# A minibinder against a single-stranded DNA endonuclease

The target, a single-stranded DNA endonuclease from Alphaproteobacteria: MRLLTLEIRATLLINGRNRGADHVPVVKFFNPFGDGVWLATELDEDGDTMFGLADLGYPELGSFSLREMSSIRLPLGMGIERDLLFTGLLPISVWAEAARQTGSIRAAERVVYAATALGGRRNEPLRC

The starting minibinder, 73 residues long: MIERIFNRFYSEAETQELKEAIFGFYFLAKTGKATQKELEEEFLELHEELSDPEDKRAFASFFRKAMDAVFNQ

Structure prediction before any mutation:
């Protein structure tokens, strides 16, 4: 699977030129066989160094390599995938805090999506 | 042993798509006649049809435990 489309790559590069802003995640990657979730907001001018929130067992803001991620070989010929259903919704700082509080990006997704549903669809009950 | 693993993952599955994948794999595995390669191929087919990343990870977890039960008991 191609991890970046031309459109996603362009958006990440634009964000990478404005590193002071609290960007909304543009793309989510995940390990389809086990642990590993990455939310990316920025791509550096080198076309390889991304910035975002990574969770390999502990959520942490930082940099990670597109080429290194693309080279990951999982059992049965699988690799890291791009989540085609992902919508970033809120700034990366909100994602990082939600992931810190819940212990993972996966759990943070429930919190972030519930928070945006309340903002756009008031009175929708949260699932815990 | 594999029946216990099936019952746990099937009951915990939150989506019908994941339940169907778990059942489909279990049905082949419980025959006792599928080779490791045949079970791996079935897993890959069922896993690719899942769209939700959480379902994909849960199915992979089930697969690992089921294969261990079938071949390492």
């Amino acid at each position: 699977m191609r991890l970046l489309t031309l459109e996603i790559r362009a958006t990440l590069l634009i964000n990478g030129r404005n590193r002071g802003a609290d960007h909304v995640p543009v793309v989510k990657f995940f390990n389809p066989f086990g642990d590993g979730v990455w939310l990316a907001t920025e791509l550096d001018e080198d076309g390889d160094t991304m910035f975002g929130l990574a969770d390999l067992g502990y959520p942490e803001l930082g940099s990670f390599s597109l080429r290194e991620m693309s080279s990951i070989r999982l059992p049965l010929g699988m690799g890291i995938e791009r989540d085609l259903l992902f919508t970033g919704l809120l700034p990366i700082s909100v994602w990082a805090e939600a992931a810190r509080q819940t212990g993972s990006i996966r759990a943070a997704e429930r919190v972030v999506y519930a928070a945006t549903a309340l903002g756009g669809r008031r009175n929708e009950p949260l699932r815990c | 042993m594999i029946e216990r693993i099936f019952n746990r993952f099937y009951s915990e599955a939150e989506t019908q798509e994941l339940k169907e994948a778990i059942f489909g794999f279990y049905f082949l595995a419980k025959t006792g006649k599928a080779t490791q390669k045949e079970l791996e191929e079935e897993f890959l087919e069922l896993h690719e049809e899942l769209s939700d990343p959480e379902d994909k990870r849960a199915f992979a977890s089930f697969f690992r435990k089921a294969m261990d039960a079938v071949f390492n008991q």

The site is built mostly from target loops, which present the hydrophobic residues Pro32, Phe33, Leu76, Met78 and Leu85. A strand adds Phe30, and the charged residues include Asp35, Glu81, Asp83 and Arg106. The binder meets this surface mainly with its third and fourth helices.

Each round makes a mutation in the incumbent, the best design so far. Every structure and every change in binding here comes from computation, not measurement.

## Helix 4 and the target's Phe30 to Asp35 stretch

Is the predicted binding to the target lower or higher after Arg64His? Much lower. The binder's Arg64 lies against target Phe33 and hydrogen-bonds to its backbone, while the histidine variant yields no reliable model of the complex. A short, rigid ring probably cannot match the reach of arginine. The starting design remains the incumbent.

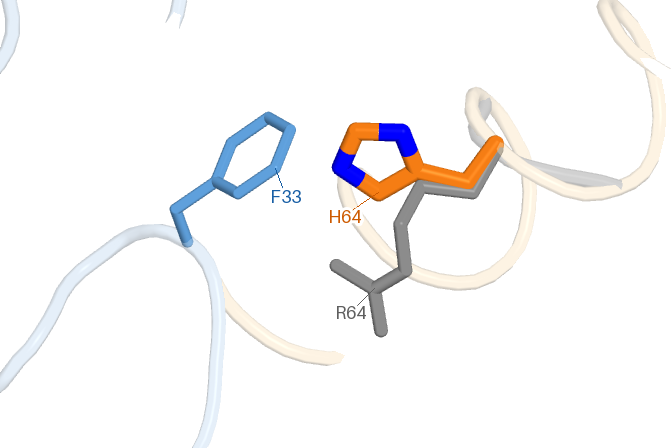
Arg64His beside target Phe33, laid onto the earlier pose, with the old side chain gray, the new one orange and the target's residue blue. Dashes in these pictures mark polar contacts in a single prediction; the text follows the consensus of the predictions, so the two can differ.

True or false: Pro53Ile strengthens binding to the target. False; predicted binding gets far weaker. The binder's Pro53 rests on target Phe30 and Asp83, and with isoleucine the binder cannot be placed with confidence. Proline suits the beginning of a helix, so it may both shape helix 4 and fit where a branched side chain cannot. Proline stays.

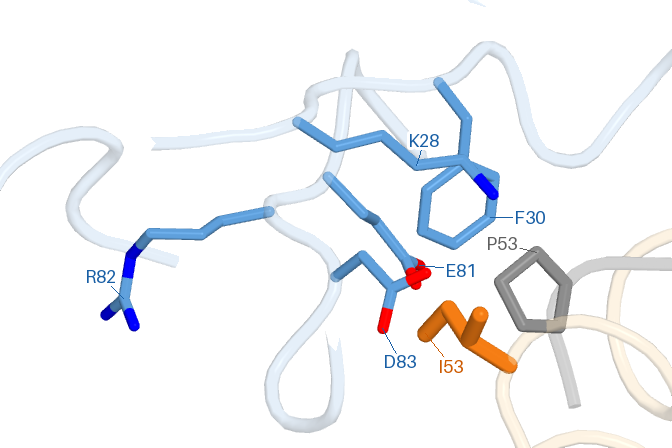
Pro53Ile with target Lys28, Phe30, Glu81, Arg82 and Asp83.

Is the Arg64Leu variant worse at binding than the incumbent? No, it is predicted to be better. Leucine gives up arginine's backbone hydrogen bond but still presses against target Phe33, which suggests that nonpolar contact matters more here. Elsewhere, binder Ser51 reaches target Leu85, while binder His47, Glu54 and Arg57 lose their packing against target Pro32, Arg106 and Gly34, respectively. Arg64Leu is carried forward.

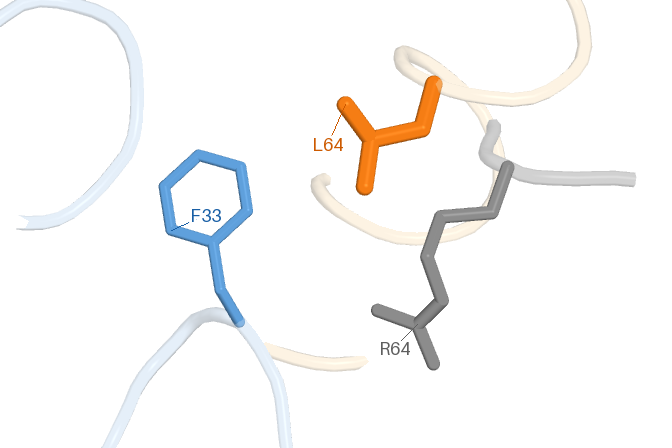
Arg64Leu beside target Phe33.

Rate Arg57Leu: does it help, hurt or make no difference? It hurts predicted binding badly. In the incumbent, binder Arg57 lies along target Pro32 and Arg106 and donates a hydrogen bond to the backbone of target Gly34. Leucine removes a positive charge close to Arg106, but it cannot make that bond, and no convincing complex emerges. The arginine's contacts seem to outweigh any repulsion, and it is kept.

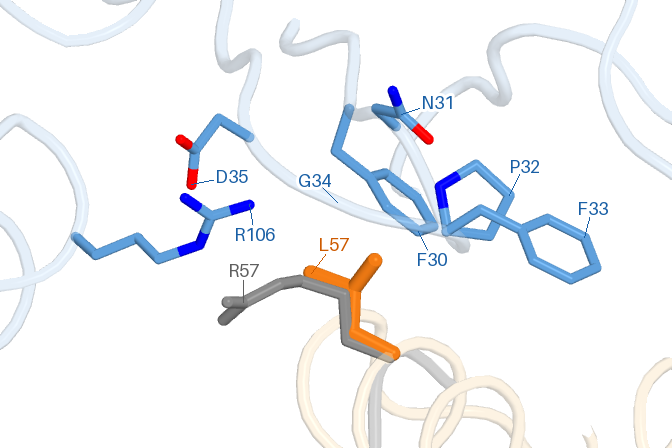
Arg57Leu laid onto the earlier pose, with target Phe30 through Asp35 and Arg106.

## Helix 3 and the target's Leu76 loop

Does Glu48Tyr compromise recognition of the target? No, predicted recognition improves greatly. Neither side chain touches the target steadily, so direct contacts do not explain the result. Nearby, however, binder Phe43 now meets target Met78, and binder His47 gains packing and a hydrogen bond with target Glu81. Removing a negative charge may ease the approach to that glutamate. Glu48Tyr joins Arg64Leu in the incumbent.

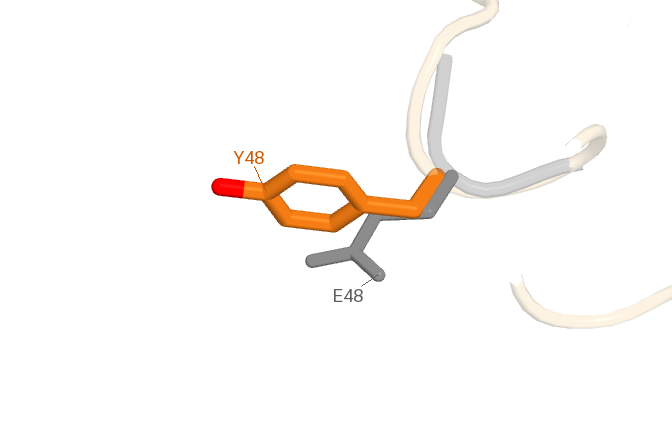
Glu48Tyr, with no target residue near enough to be drawn.

After Leu44Tyr, is binding expected to be lower or higher? Far lower. The binder's Leu44 nestles against target Leu76 and Met78, whereas the tyrosine variant has no dependable placement. A larger ring with a polar tip probably fits poorly against these nonpolar side chains. The incumbent keeps leucine.

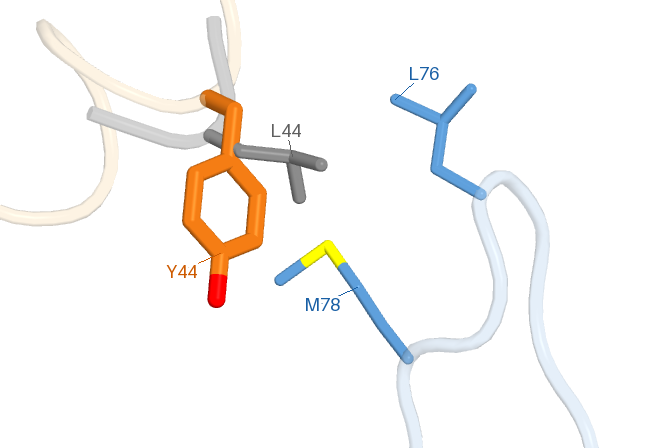
Leu44Tyr with target Leu76 and Met78.

True or false: Glu40Tyr gives tighter binding. False; computed binding is much weaker. The binder's Glu40 leans on target Leu76. With tyrosine, the binder docks differently, and the new side chain touches target Leu89, Leu90 and Thr116, with a hydrogen bond to the Leu89 backbone. These contacts belong to another arrangement and should not be read as additions to the original interface. The mutation is dropped.

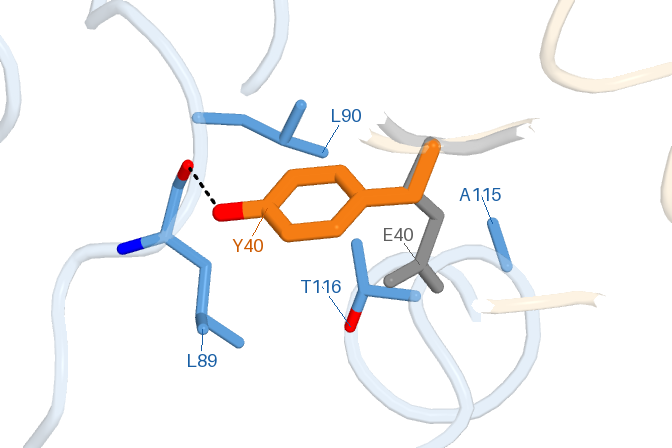
Glu40Tyr with target Leu89, Leu90, Ala115 and Thr116, the old binder laid onto the new pose.

Does the Glu40Ile variant bind worse than the incumbent? Yes, far worse in the prediction. Isoleucine might seem a natural partner for target Leu76, yet the model settles on no clear complex. Since tyrosine also fares poorly, binder Glu40 may contribute through its charge or flexibility, though its contact with Leu76 does not establish this. Glutamate stays.

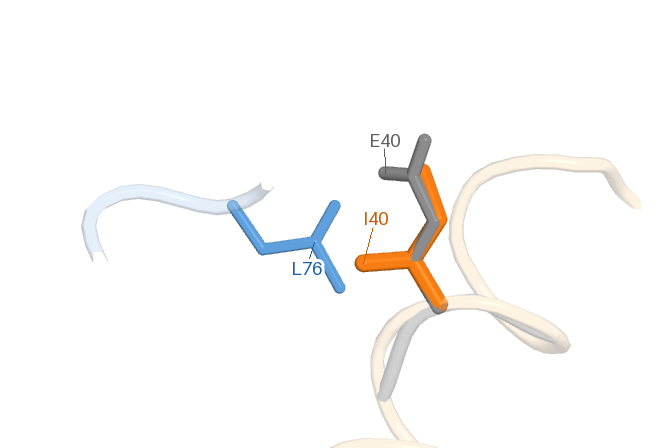
Glu40Ile laid onto the earlier pose, beside target Leu76.

## Around target Phe33 and Leu85

Is Leu64Ala helpful, harmful or neutral? Very harmful to predicted binding. The binder's Leu64 contacts target Phe33, and trimming it to a methyl group leaves the binder's position uncertain. Being nonpolar is apparently not enough, because the side chain must also reach the ring. Leucine is retained.

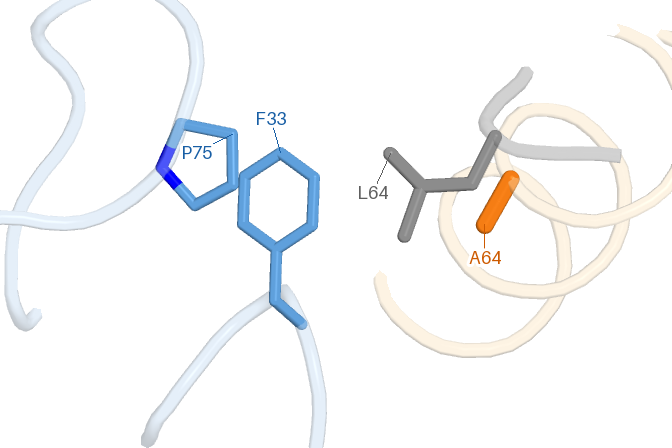
Leu64Ala with target Phe33 and Pro75.

Does Ala60Met compromise recognition of the target? Yes, modelled recognition suffers. The binder's Ala60 sits against target Phe33, and methionine keeps that contact while extending to target Met78. However, binder Phe43 comes off Phe33, and binder Arg57 loses both its packing with target Pro32 and its salt bridge to target Asp35. The added bulk seems to displace its neighbors, and alanine stays.

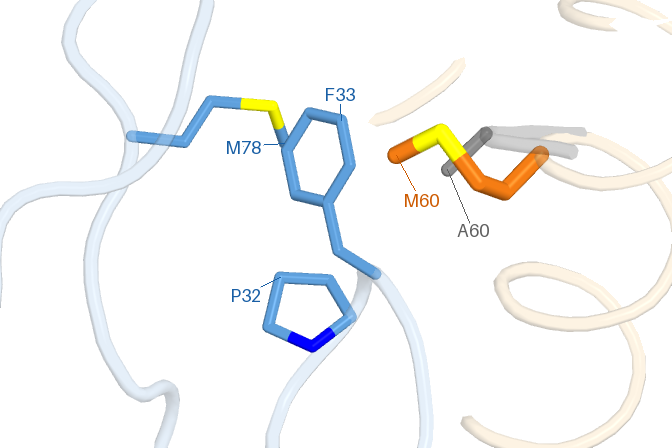
Ala60Met with target Pro32, Phe33 and Met78.

Is predicted binding lower or higher after Ser51Leu? Higher. The binder's Ser51, in the loop between helices 3 and 4, only grazes target Leu85, whereas leucine makes solid contact with it. This hydrophobic pairing plausibly accounts for the gain, even though binder Glu54 now lies near the like charge of target Glu109. Ser51Leu is added to the incumbent.

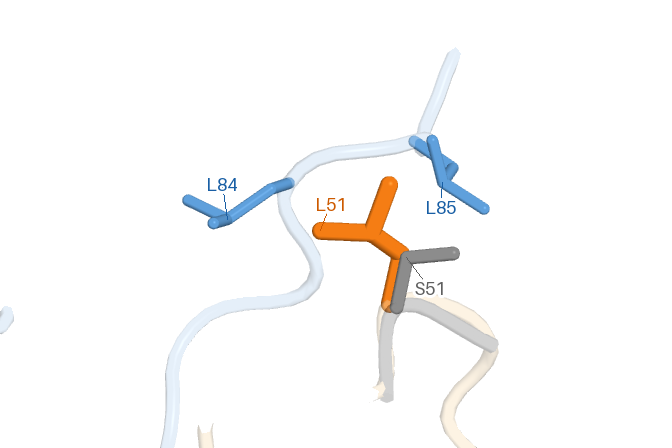
Ser51Leu with target Leu84 and Leu85.

## The patch of target Phe33, Leu76 and Met78

True or false: Phe43Leu strengthens binding to the target. False; binding is predicted to weaken. The binder's Phe43 spans target Phe33, Leu76 and Met78, while leucine holds no lasting contact with the target. Binder Tyr48 picks up Met78, and binder His47 loses its packing against target Glu81. Leucine is probably too small to bridge the patch, and the incumbent stands.

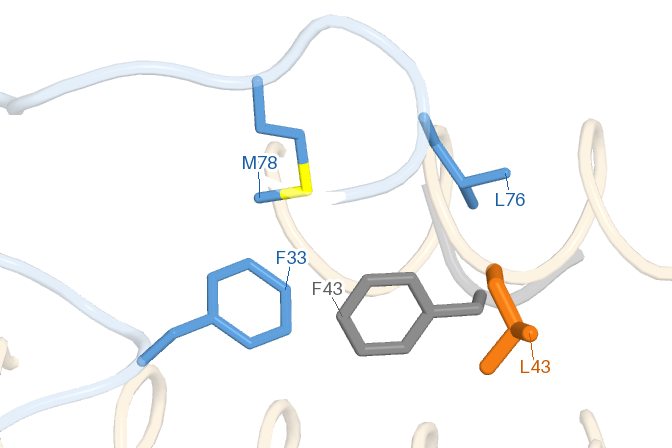
Phe43Leu with target Phe33, Leu76 and Met78.

Is the Ala60Leu variant a worse binder than the incumbent? Yes, it is predicted to be much worse. Where alanine touches only target Phe33, leucine also reaches Pro32 and Met78, and binder Tyr48 gains contacts with target Met78 and Glu81. In exchange, binder Phe43 leaves target Phe33 and Leu76, and binder Glu40 also leaves Leu76. As with methionine, the larger residue appears to push helix 3 out of place. The mutation is set aside.

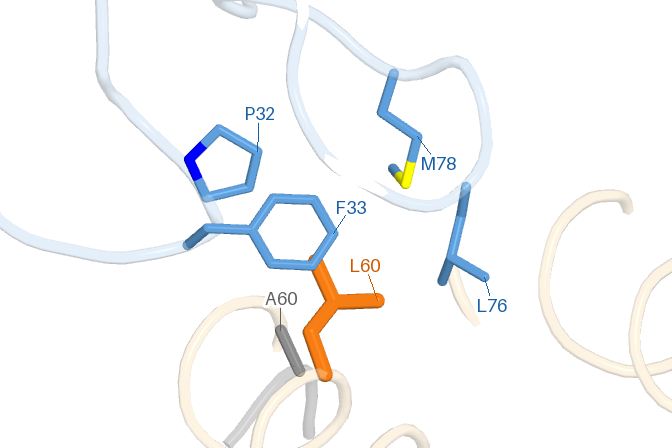
Ala60Leu with target Pro32, Phe33, Leu76 and Met78.

Rate Glu40Tyr, now that the incumbent carries Leu51: helpful, harmful or neutral? It again harms predicted binding severely. Binder Glu40 still rests on target Leu76 in the incumbent, and in this round the tyrosine variant finds no trustworthy arrangement at all. The firmer loop contact does not appear to make tyrosine tolerable, so glutamate remains.

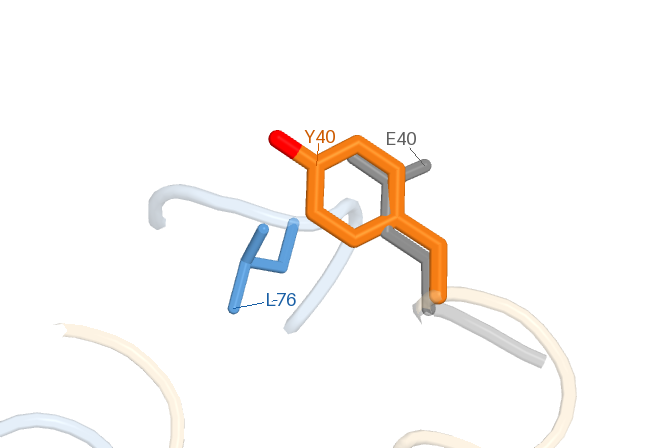
Glu40Tyr beside target Leu76.

Does Phe43Ile impair recognition of the target? Yes, in the prediction it does. Of the target's Phe33, Leu76 and Met78, all reached by phenylalanine, isoleucine merely brushes Leu76. Binder Tyr48 and Phe63 gain contacts with target Met78 and Phe33, respectively, and binder Arg57 hydrogen-bonds to the backbone of target Asn31, but these shifts do not make up the loss. Together with the leucine result, this points to a need for the broad ring, which is kept.

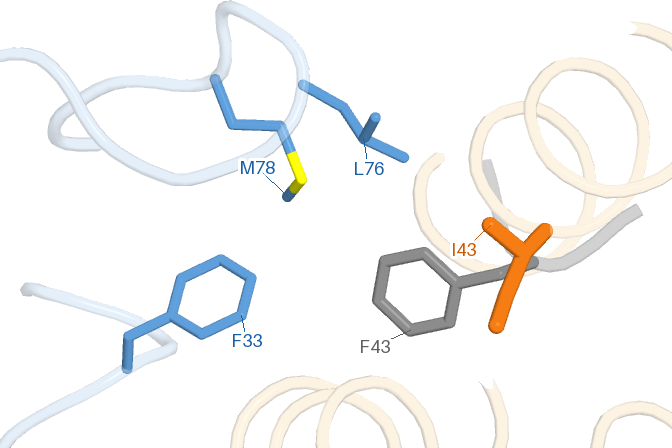
Phe43Ile with target Phe33, Leu76 and Met78.

Is computed binding lower or higher after Leu64Trp? Much lower. Tryptophan preserves leucine's contact with target Phe33 and adds one with target Pro75, so the contacts alone do not explain the drop. Given the histidine and alanine results, the position may prefer a flexible aliphatic chain with enough reach over either a ring or a stub. Leucine stays.

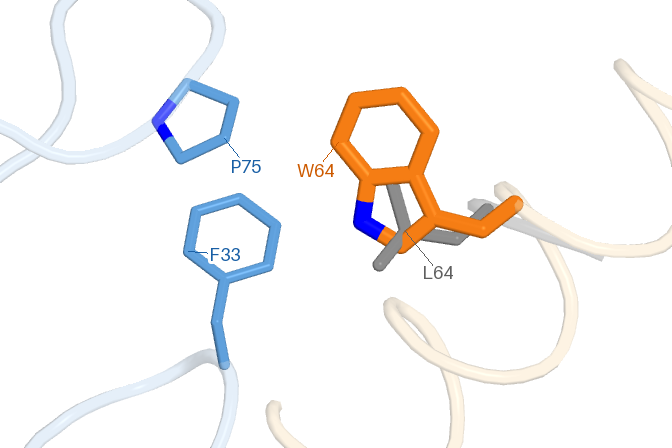
Leu64Trp with target Phe33 and Pro75.

## The whole interface

The best design is Glu48Tyr+Ser51Leu+Arg64Leu, predicted to bind far better than the start: MIERIFNRFYSEAETQELKEAIFGFYFLAKTGKATQKELEEEFLELHYELLDPEDKRAFASFFLKAMDAVFNQ

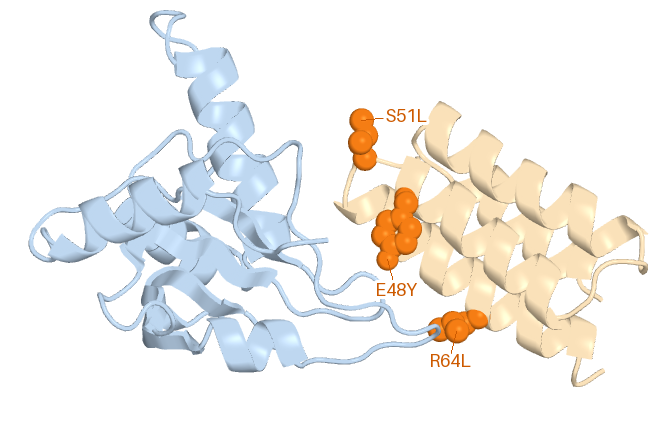
The final complex, with the target pale blue, the binder pale orange and the side chains of Glu48Tyr+Ser51Leu+Arg64Leu as orange spheres.

The predictions favor a closely fitted hydrophobic face over target Phe33, Leu76 and Met78. On the binder, this means phenylalanine at 43, leucine at 44 and 64, and a small alanine at 60. Leucine at 51 extends that face to target Leu85. Tyrosine is favored over glutamate at 48, apparently through an indirect effect that includes binder His47 meeting target Glu81.

Around this core, the predictions favor keeping binder Pro53 against target Phe30, binder Glu40 against target Leu76, and binder Arg57 bonded to target Gly34 and Asp35. They disfavor extra bulk at binder positions 44 and 60, smaller aliphatic residues at 43, rings or alanine at 64, and the hydrophobic replacements tried at 40, 53 and 57. A side chain that touches more of the target can still lower predicted binding, particularly when its neighbors lose their own contacts.